The target was a GNAT family acetyltransferase from Bacteroidales.

Target sequence: MRSEVFVVEQNCVYQDMDGDDQKSIHLWLTVADKIVALARVCPAGTHMKEISIGRVITTERGKGYGKQIMLHAIEAAENHFGATLIDIEAQEYAKGFYENVGFEQSSDTFMLDGIPHIKMTWTKDLAAVSRG

Starting minibinder sequence: QYLSVPRAGREFRVRALPRPGESEREAARRARANLEALRRSRSVHALQLFVTSRGEVAVKFAGAVFRMSRRQFDAMLRTAERIIEAAR

Structure prediction before any mutation:
């Protein structure tokens, strides 16, 4: 008998979701039967005013999982929400990582839970402004 | 037809949705084959999980869509987050 491979087979510990989770698209990256990255894409007006990506987690560094899940999250935002502009709240030290997937800093630094953060924005038209 | 998902302490049931012209038995066979191929794959795959307009949870991966209760979806999401946090 085949199973729902990844999550259902490992543990059944339930916690309440927040209201944003219920309206959002959740992405998992897998290698074989293991989950190696997570992200959440929230529609506009839920977590942030704009469509947003958050809860980005990877199991290993240096494997490209962070870039892969971000590219899939951007695609999901475009396909499911019609996104032309996406915001994130990024830890400041990770600025270079998000720049490599097409985000630009769009706020001054602010503190969140004692950690420096910046808002960063991805704009579809910046990547495709050929006007042709 | 439901795919039984064995796990410690509880069994979750999910249903493979037939494509147009596909029987439930054919859908289950296709979903089972896709799950087995995914388990053997060394490639990275992306899965999308979301709530449909009818309040059902959908999981899209390997060309299959599965339904589960909202409660199962919440548990799966929190379980995945814990596993990844613990693996850091």
């Amino acid at each position: 008998m085949r199973s729902e491979v990844f999550v259902v087979e490992q543990n059944c510990v339930y916690q309440d979701m927040d209201g944003d989770d219920q309206k959002s698209i959740h992405l998992w990256l897998t290698v074989a039967d293991k989950i190696v990255a997570l992200a959440r894409v929230c529609p506009a007006g839920t977590h942030m005013k704009e469509i947003s990506i958050g809860r980005v987690i990877t199991t290993e560094r240096g494997k490209g999982y962070g870039k892969q899940i971000m590219l899939h999250a951007i695609e999901a935002a475009e396909n499911h929400f019609g996104a032309t502009l996406i915001d994130i709240e990024a830890q400041e030290y990770a600025k270079g990582f998000y720049e490599n997937v097409g985000f630009e800093q769009s706020s001054d630094t602010f503190m969140l839970d004692g950690i420096p953060h910046i808002k960063m924005t991805w704009t579809k038209d910046l990547a495709a402004v050929s006007r042709g | 037809q439901y795919l039984s998902v064995p796990r410690a302490g509880r069994e979750f049931r999910v249903r493979a949705l037939p494509r147009p012209g596909e029987s439930e038995r054919e859908a289950a066979r296709r979903a089972r084959a896709n799950l087995e191929a995914l388990r053997r794959s060394r490639s990275v795959h992306a899965l999308q999980l979301f709530v449909t307009s009818r309040g059902e949870v959908a999981v899209k991966f390997a060309g299959a869509v599965f339904r589960m209760s909202r409660r199962q979806f919440d548990a799966m999401l929190r379980t995945a987050e814990r596993i990844i946090e613990a693996a850091r």

All structures and outcomes described here were predicted computationally, and none was measured in an experiment.

## V57Y in strand 4

The binder's V57, which had no steady contact with the target, was replaced with tyrosine. The modelled interface improved greatly, and this variant became the working design.

Y57 only grazed the target's Q22, but the binder shifted position. Its A8 now met target I35 and its Q48 met target I25 and L27, while binder F12, S41 and L47 lost contacts with target V8, A32 and T30, respectively. The gain may have owed more to this resettling than to the tyrosine's own contact.

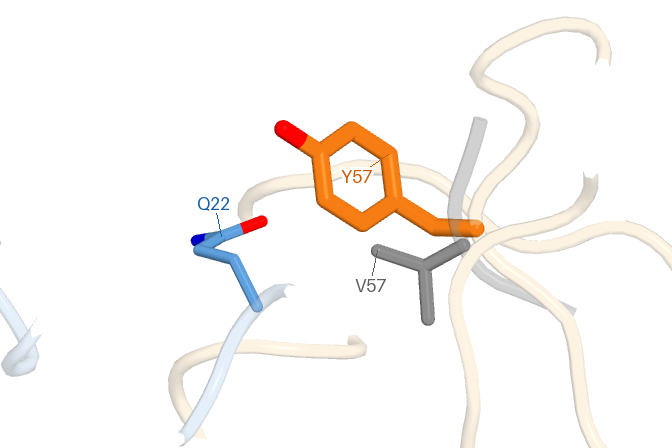
V57Y beside target Q22, with the old side chain in gray, the new one in orange and the target in blue. Each close-up shows one of several predicted models, with close polar atoms joined by dashes; the text follows the consensus of the predictions, so the two can differ.

## L47F in strand 3

Binder L47 lay against the target's W28 and shared a backbone hydrogen bond with it. With phenylalanine here, the variant came out behind in the prediction and was set aside. F47 kept the backbone bond but rested on target T30 instead of W28, suggesting that in this setting the new contact did not repay the lost tryptophan packing.

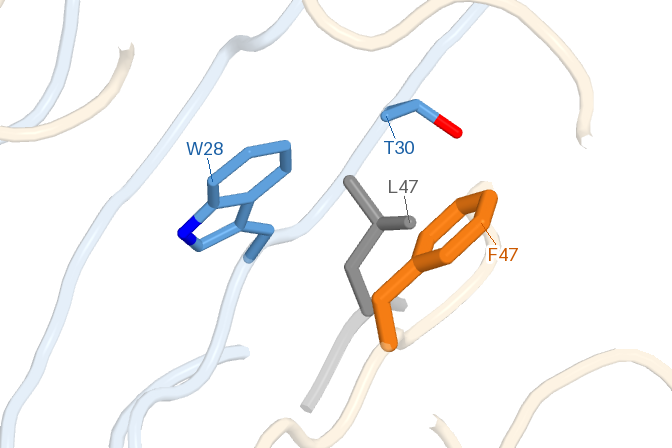
L47F with target residues W28 and T30.

## A75N in helix 2

Asparagine replaced the binder's A75, which made no lasting contact with the target. The predicted effect was neutral, and alanine stayed. Although some packing appeared elsewhere, N75 did not engage the target either, which probably explains why a polar side chain mattered so little.

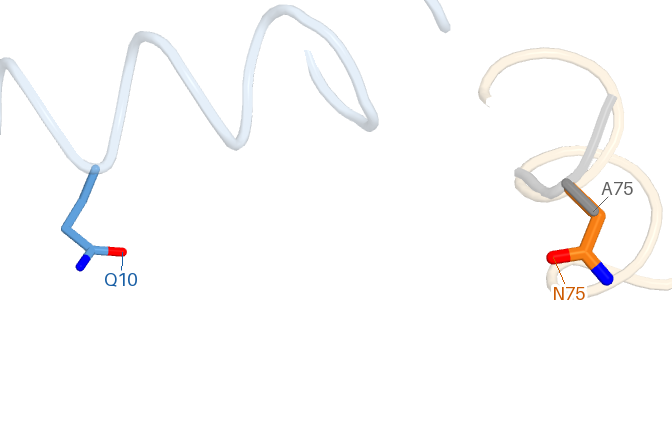
A75N shown with target Q10.

## H45G in strand 3

The binder's H45, whose backbone was hydrogen-bonded to that of target T30, was changed to glycine. This variant was predicted to bind far worse and was dropped. It could not be placed reliably on the target. Glycine can form the same backbone bond, but its flexibility may have loosened the strand that paired with the target.

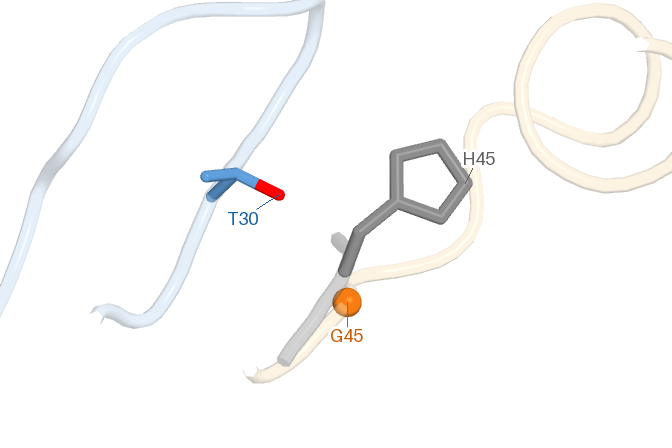
H45G next to target T30.

## A80F in helix 2

Binder A80, in contact with the target's W28 and L38, was exchanged for phenylalanine. The modelled interface deteriorated, so the working design kept alanine. F80 touched the same target residues, and binder I84 gained contact with target I57. The ring found no new partner and may have been too bulky for a space that suited a methyl group.

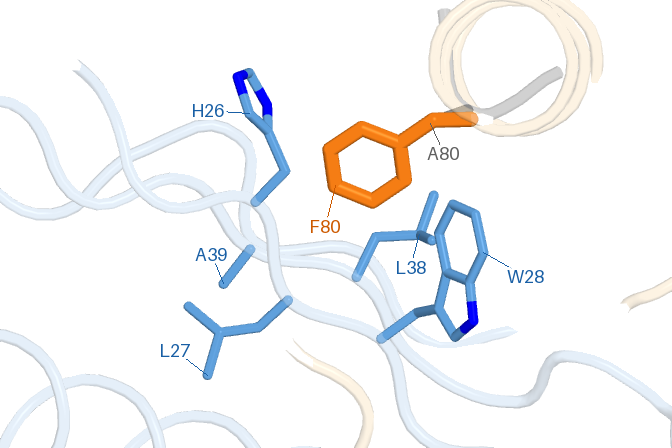
A80F among target H26, L27, W28, L38 and A39.

## L49Q in strand 3

Glutamine took the place of binder L49, which leaned on target H26 and W28 and made a backbone hydrogen bond with H26. The predicted effect was strongly negative, and leucine was retained. No dependable arrangement of the complex emerged. A polar amide was probably a poor substitute for a hydrophobic side chain against these rings.

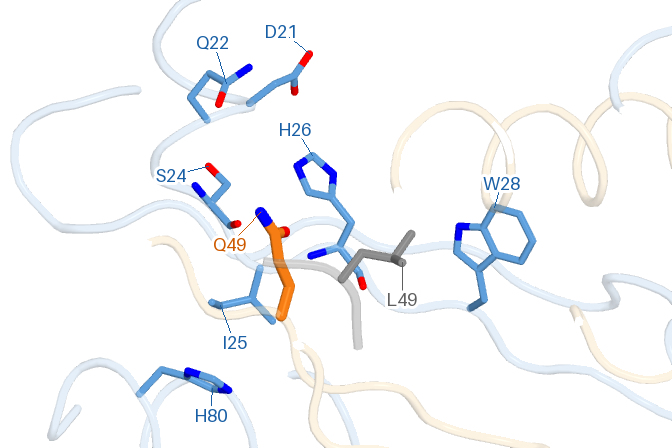
L49Q laid onto the working design's pose, near target residues including I25, H26 and W28.

## L77A in helix 2

The binder's L77, which touched target M17 and H26, was shortened to alanine. The variant was predicted to bind worse and was not kept. A77 scarcely reached H26, and the binder moved, separating its Q48 from target I25 and its I83 from target L38. This position seemed to need a side chain long enough to span the gap from the helix to the target.

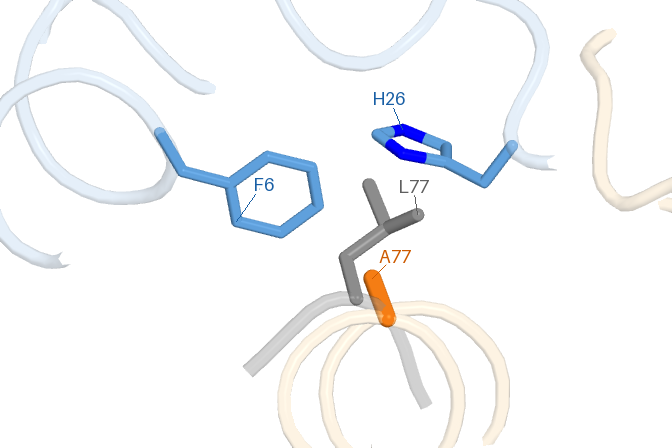
L77A with target F6 and H26, the previous binder laid onto the new pose.

## R7V in strand 1

Valine replaced binder R7, which only brushed the target's W28 and D33. This variant came out ahead in the prediction and became the working design, now carrying V57Y and R7V.

Binder V7 settled against target W28, and binder I84 picked up target I57. A compact, hydrophobic residue that favors strands plausibly suited the tryptophan surface better than a long, charged one.

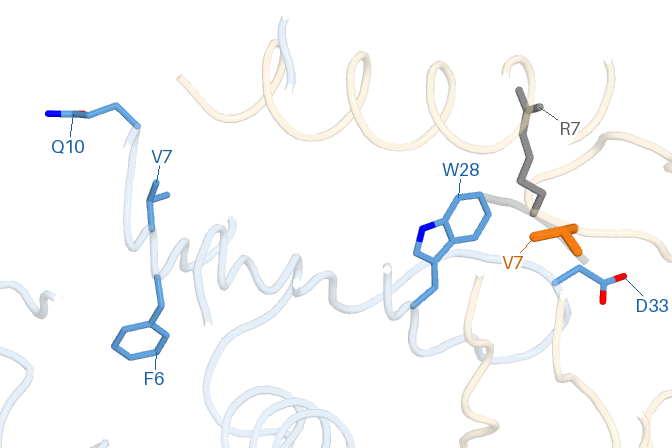
R7V in the binder, with target residues including W28 and D33.

## L77R in helix 2

Binder L77, resting on target H26 in the working design, was changed to arginine. The modelled interface was about as good as before, and leucine stayed. R77 preserved the H26 contact and formed a salt bridge with target D18. Its long side chain apparently supplied the reach that alanine had lacked, though the added charge brought no net benefit.

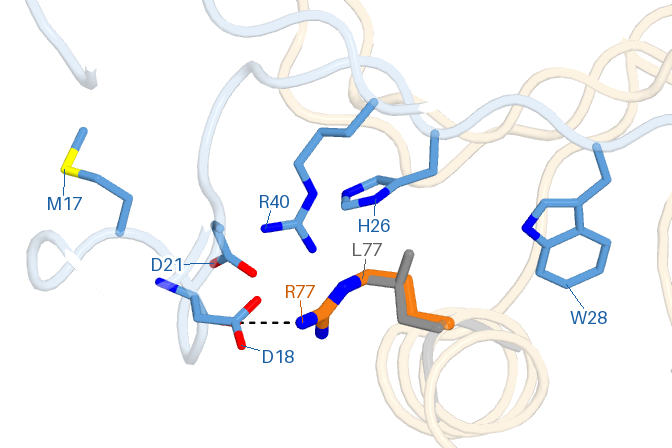
L77R with target residues including D18, D21 and H26.

## L49V in strand 3

Valine was substituted for binder L49, which lay against target H26 and W28 and paired with the H26 backbone. The predicted effect was negative, and the replacement was discarded. V49 held the backbone bond but lost the packing on both rings, while binder I84 lost target L38. Hydrophobic character alone thus seemed insufficient without leucine's length.

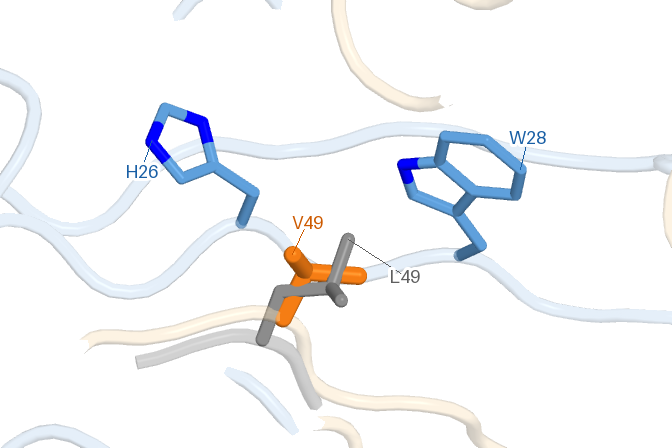
L49V beside target H26 and W28.

## L47F in strand 3, with R7V present

Phenylalanine again replaced binder L47, which still contacted target W28 through both packing and a backbone hydrogen bond. The variant was predicted to bind better, and L47F joined V57Y and R7V in the working design.

F47 kept the backbone bond and this time touched both W28 and T30. Binder L77 gained target D21 and binder I84 gained target I35 and A37, although some contacts with target D33 and Y65 disappeared. The same replacement had been unfavorable before R7V, so its value depended on binder position 7. Valine there may have let the new ring share the W28 surface.

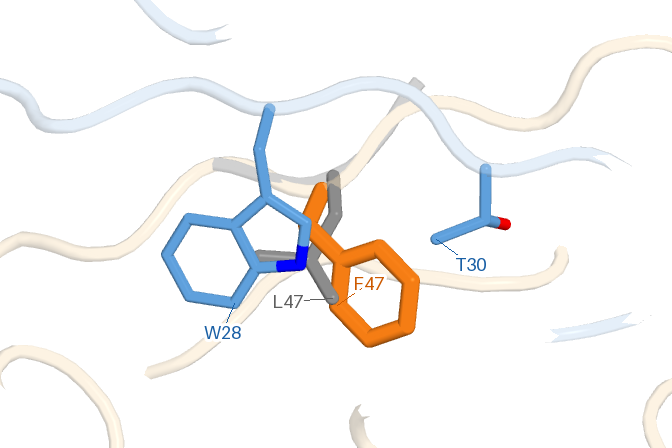
L47F in the binder carrying R7V, with target W28 and T30.

## A46I in strand 3

The binder's A46, which touched target H72, was enlarged to isoleucine. The variant came out level in the prediction and was not carried forward. I46 reached target L27 and L29 as well as H72, and binder E81 formed a salt bridge with target R40. However, binder R88 came close to the similarly charged target R55, which may have offset those gains.

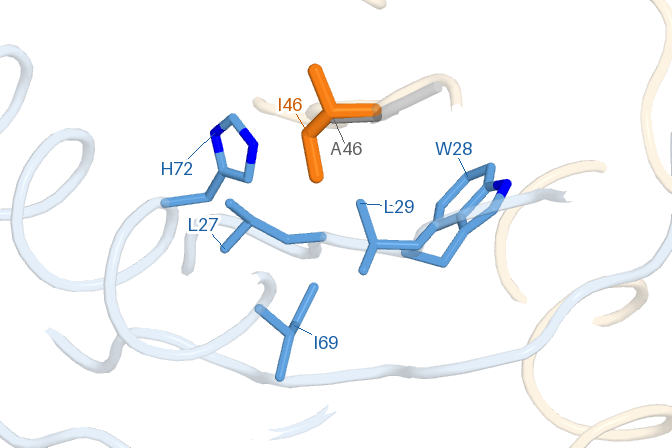
A46I among target residues including L27, L29 and H72.

## I84F in helix 2

Binder I84, nestled among target I35, A37, L38, I57 and T59, was replaced with phenylalanine. Predicted binding was essentially unchanged, and isoleucine remained. Of those partners F84 retained only I57, while binder I83 took up contact with L38. The neighbor may have compensated in part, but the contacts did not fully explain the tolerance.

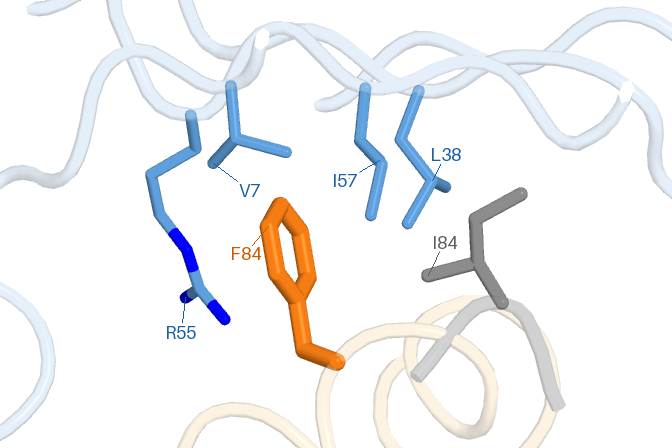
I84F with target V7, L38, R55 and I57, the previous binder laid onto the new pose.

## L49P in strand 3

Proline was introduced at binder L49, which now rested on target W28 and remained hydrogen-bonded to the backbone of target H26. The variant fell far behind in the prediction and was rejected. It yielded no trustworthy pose. Proline lacks a backbone amide hydrogen and fits poorly within strands, so it probably disrupted the pairing with the target.

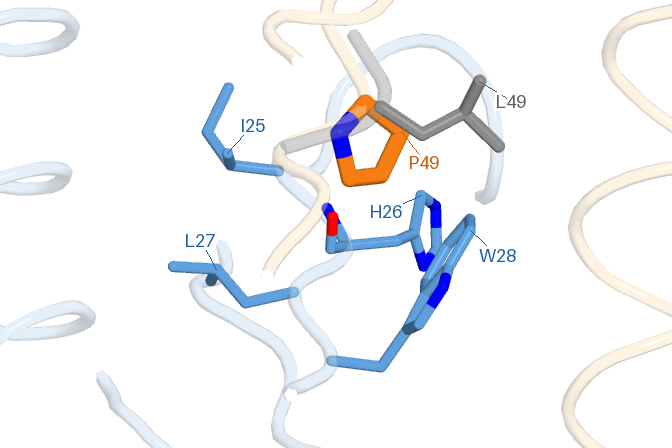
L49P laid onto the working design's pose, with target I25, H26, L27 and W28.

## V44W in the loop before strand 3

The binder's V44, which sat against target L29, V31 and Q68, was exchanged for tryptophan. The modelled interface deteriorated sharply, and valine was kept. W44 still touched L29 and Q68 but not V31, and binder Y57 lost its hydrogen bond to target Q22. The large ring probably fitted this site poorly, disturbing other parts of the interface too.

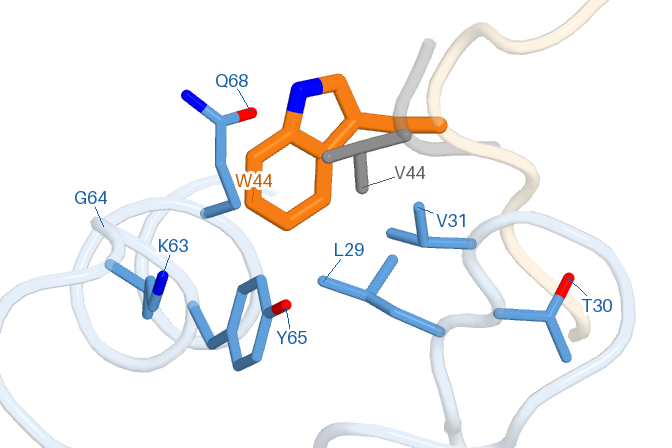
V44W among target residues including L29, V31 and Q68.

## R70Y in helix 2

Tyrosine replaced binder R70, which lay against target Q22. The prediction showed no appreciable difference, so the working design kept arginine. Y70 made the same contact and nothing changed elsewhere, suggesting that the contact did not depend on a positive charge.

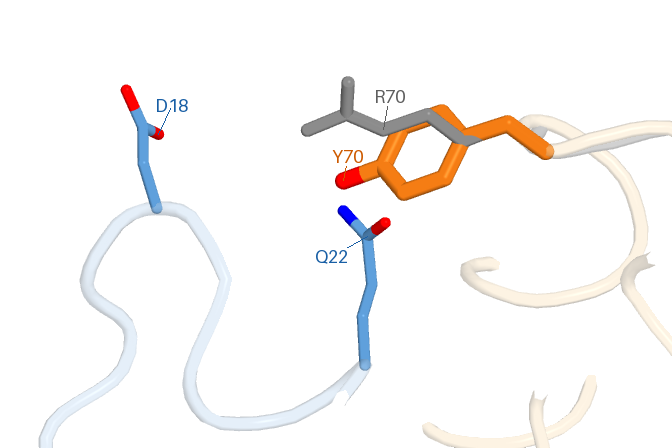
R70Y with target D18 and Q22.

## A8N in the loop after strand 1

Binder A8, which touched target I35 and hydrogen-bonded through its backbone to target D33, was changed to asparagine. This variant was predicted to bind worse and was not adopted.

N8 stayed against I35 and bonded to the backbones of D33 and I35. Some packing was gained elsewhere, but binder Q48 and L77 lost target L27 and D21, respectively, and binder Y57 lost its hydrogen bond to target Q22. The local bonds may have come at the expense of the wider fit.

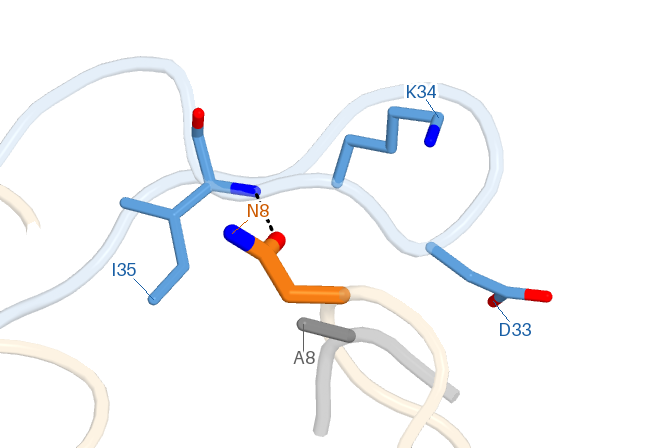
A8N beside target D33, K34 and I35.

## The best design and what the predictions favored

The best design overall carried R7V, L47F and V57Y. It was predicted to bind far better than the starting minibinder, and its interface was modelled with confidence.

Final sequence: QYLSVPVAGREFRVRALPRPGESEREAARRARANLEALRRSRSVHAFQLFVTSRGEYAVKFAGAVFRMSRRQFDAMLRTAERIIEAAR

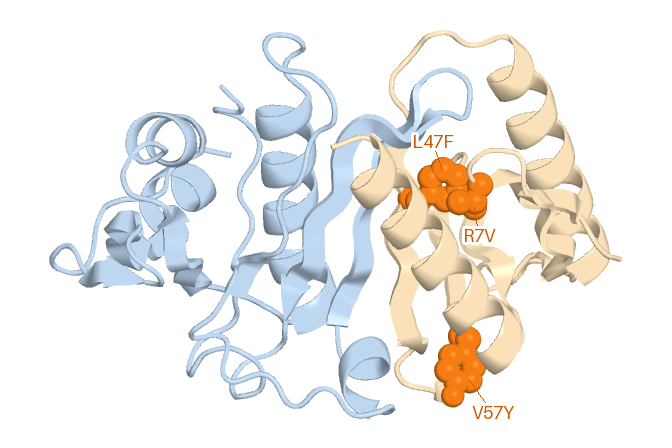
The whole final complex, with the target in pale blue, the binder in pale orange and the side chains that differ from the start as orange spheres.

The predictions favored a binder whose strand 3 paired with the target's backbone, joining binder positions 45, 47 and 49 to target T30, W28 and H26. They also favored hydrophobic side chains around target W28: valine at binder position 7, leucine at 49, a small alanine at 80 and, once V7 was present, phenylalanine at 47. Tyrosine at binder position 57 gave the largest single gain and ended up hydrogen-bonded to target Q22.

Along the binder's helix 2, position 77 needed enough length to reach target H26, which either leucine or arginine provided. Position 84 accepted isoleucine or phenylalanine near target I57. In the binder's loops, compact residues fared better, with V44 against target L29, V31 and Q68, and A8 against target I35. Binder positions 46, 70 and 75 tolerated the replacements tried without benefiting from them.

The changes to avoid, according to the predictions, were glycine or proline in the pairing strand, a polar or shorter residue at 49, alanine at 77, large rings at 44 or 80, and asparagine at 8. Extra hydrogen bonds or salt bridges did not by themselves signal a better modelled interface.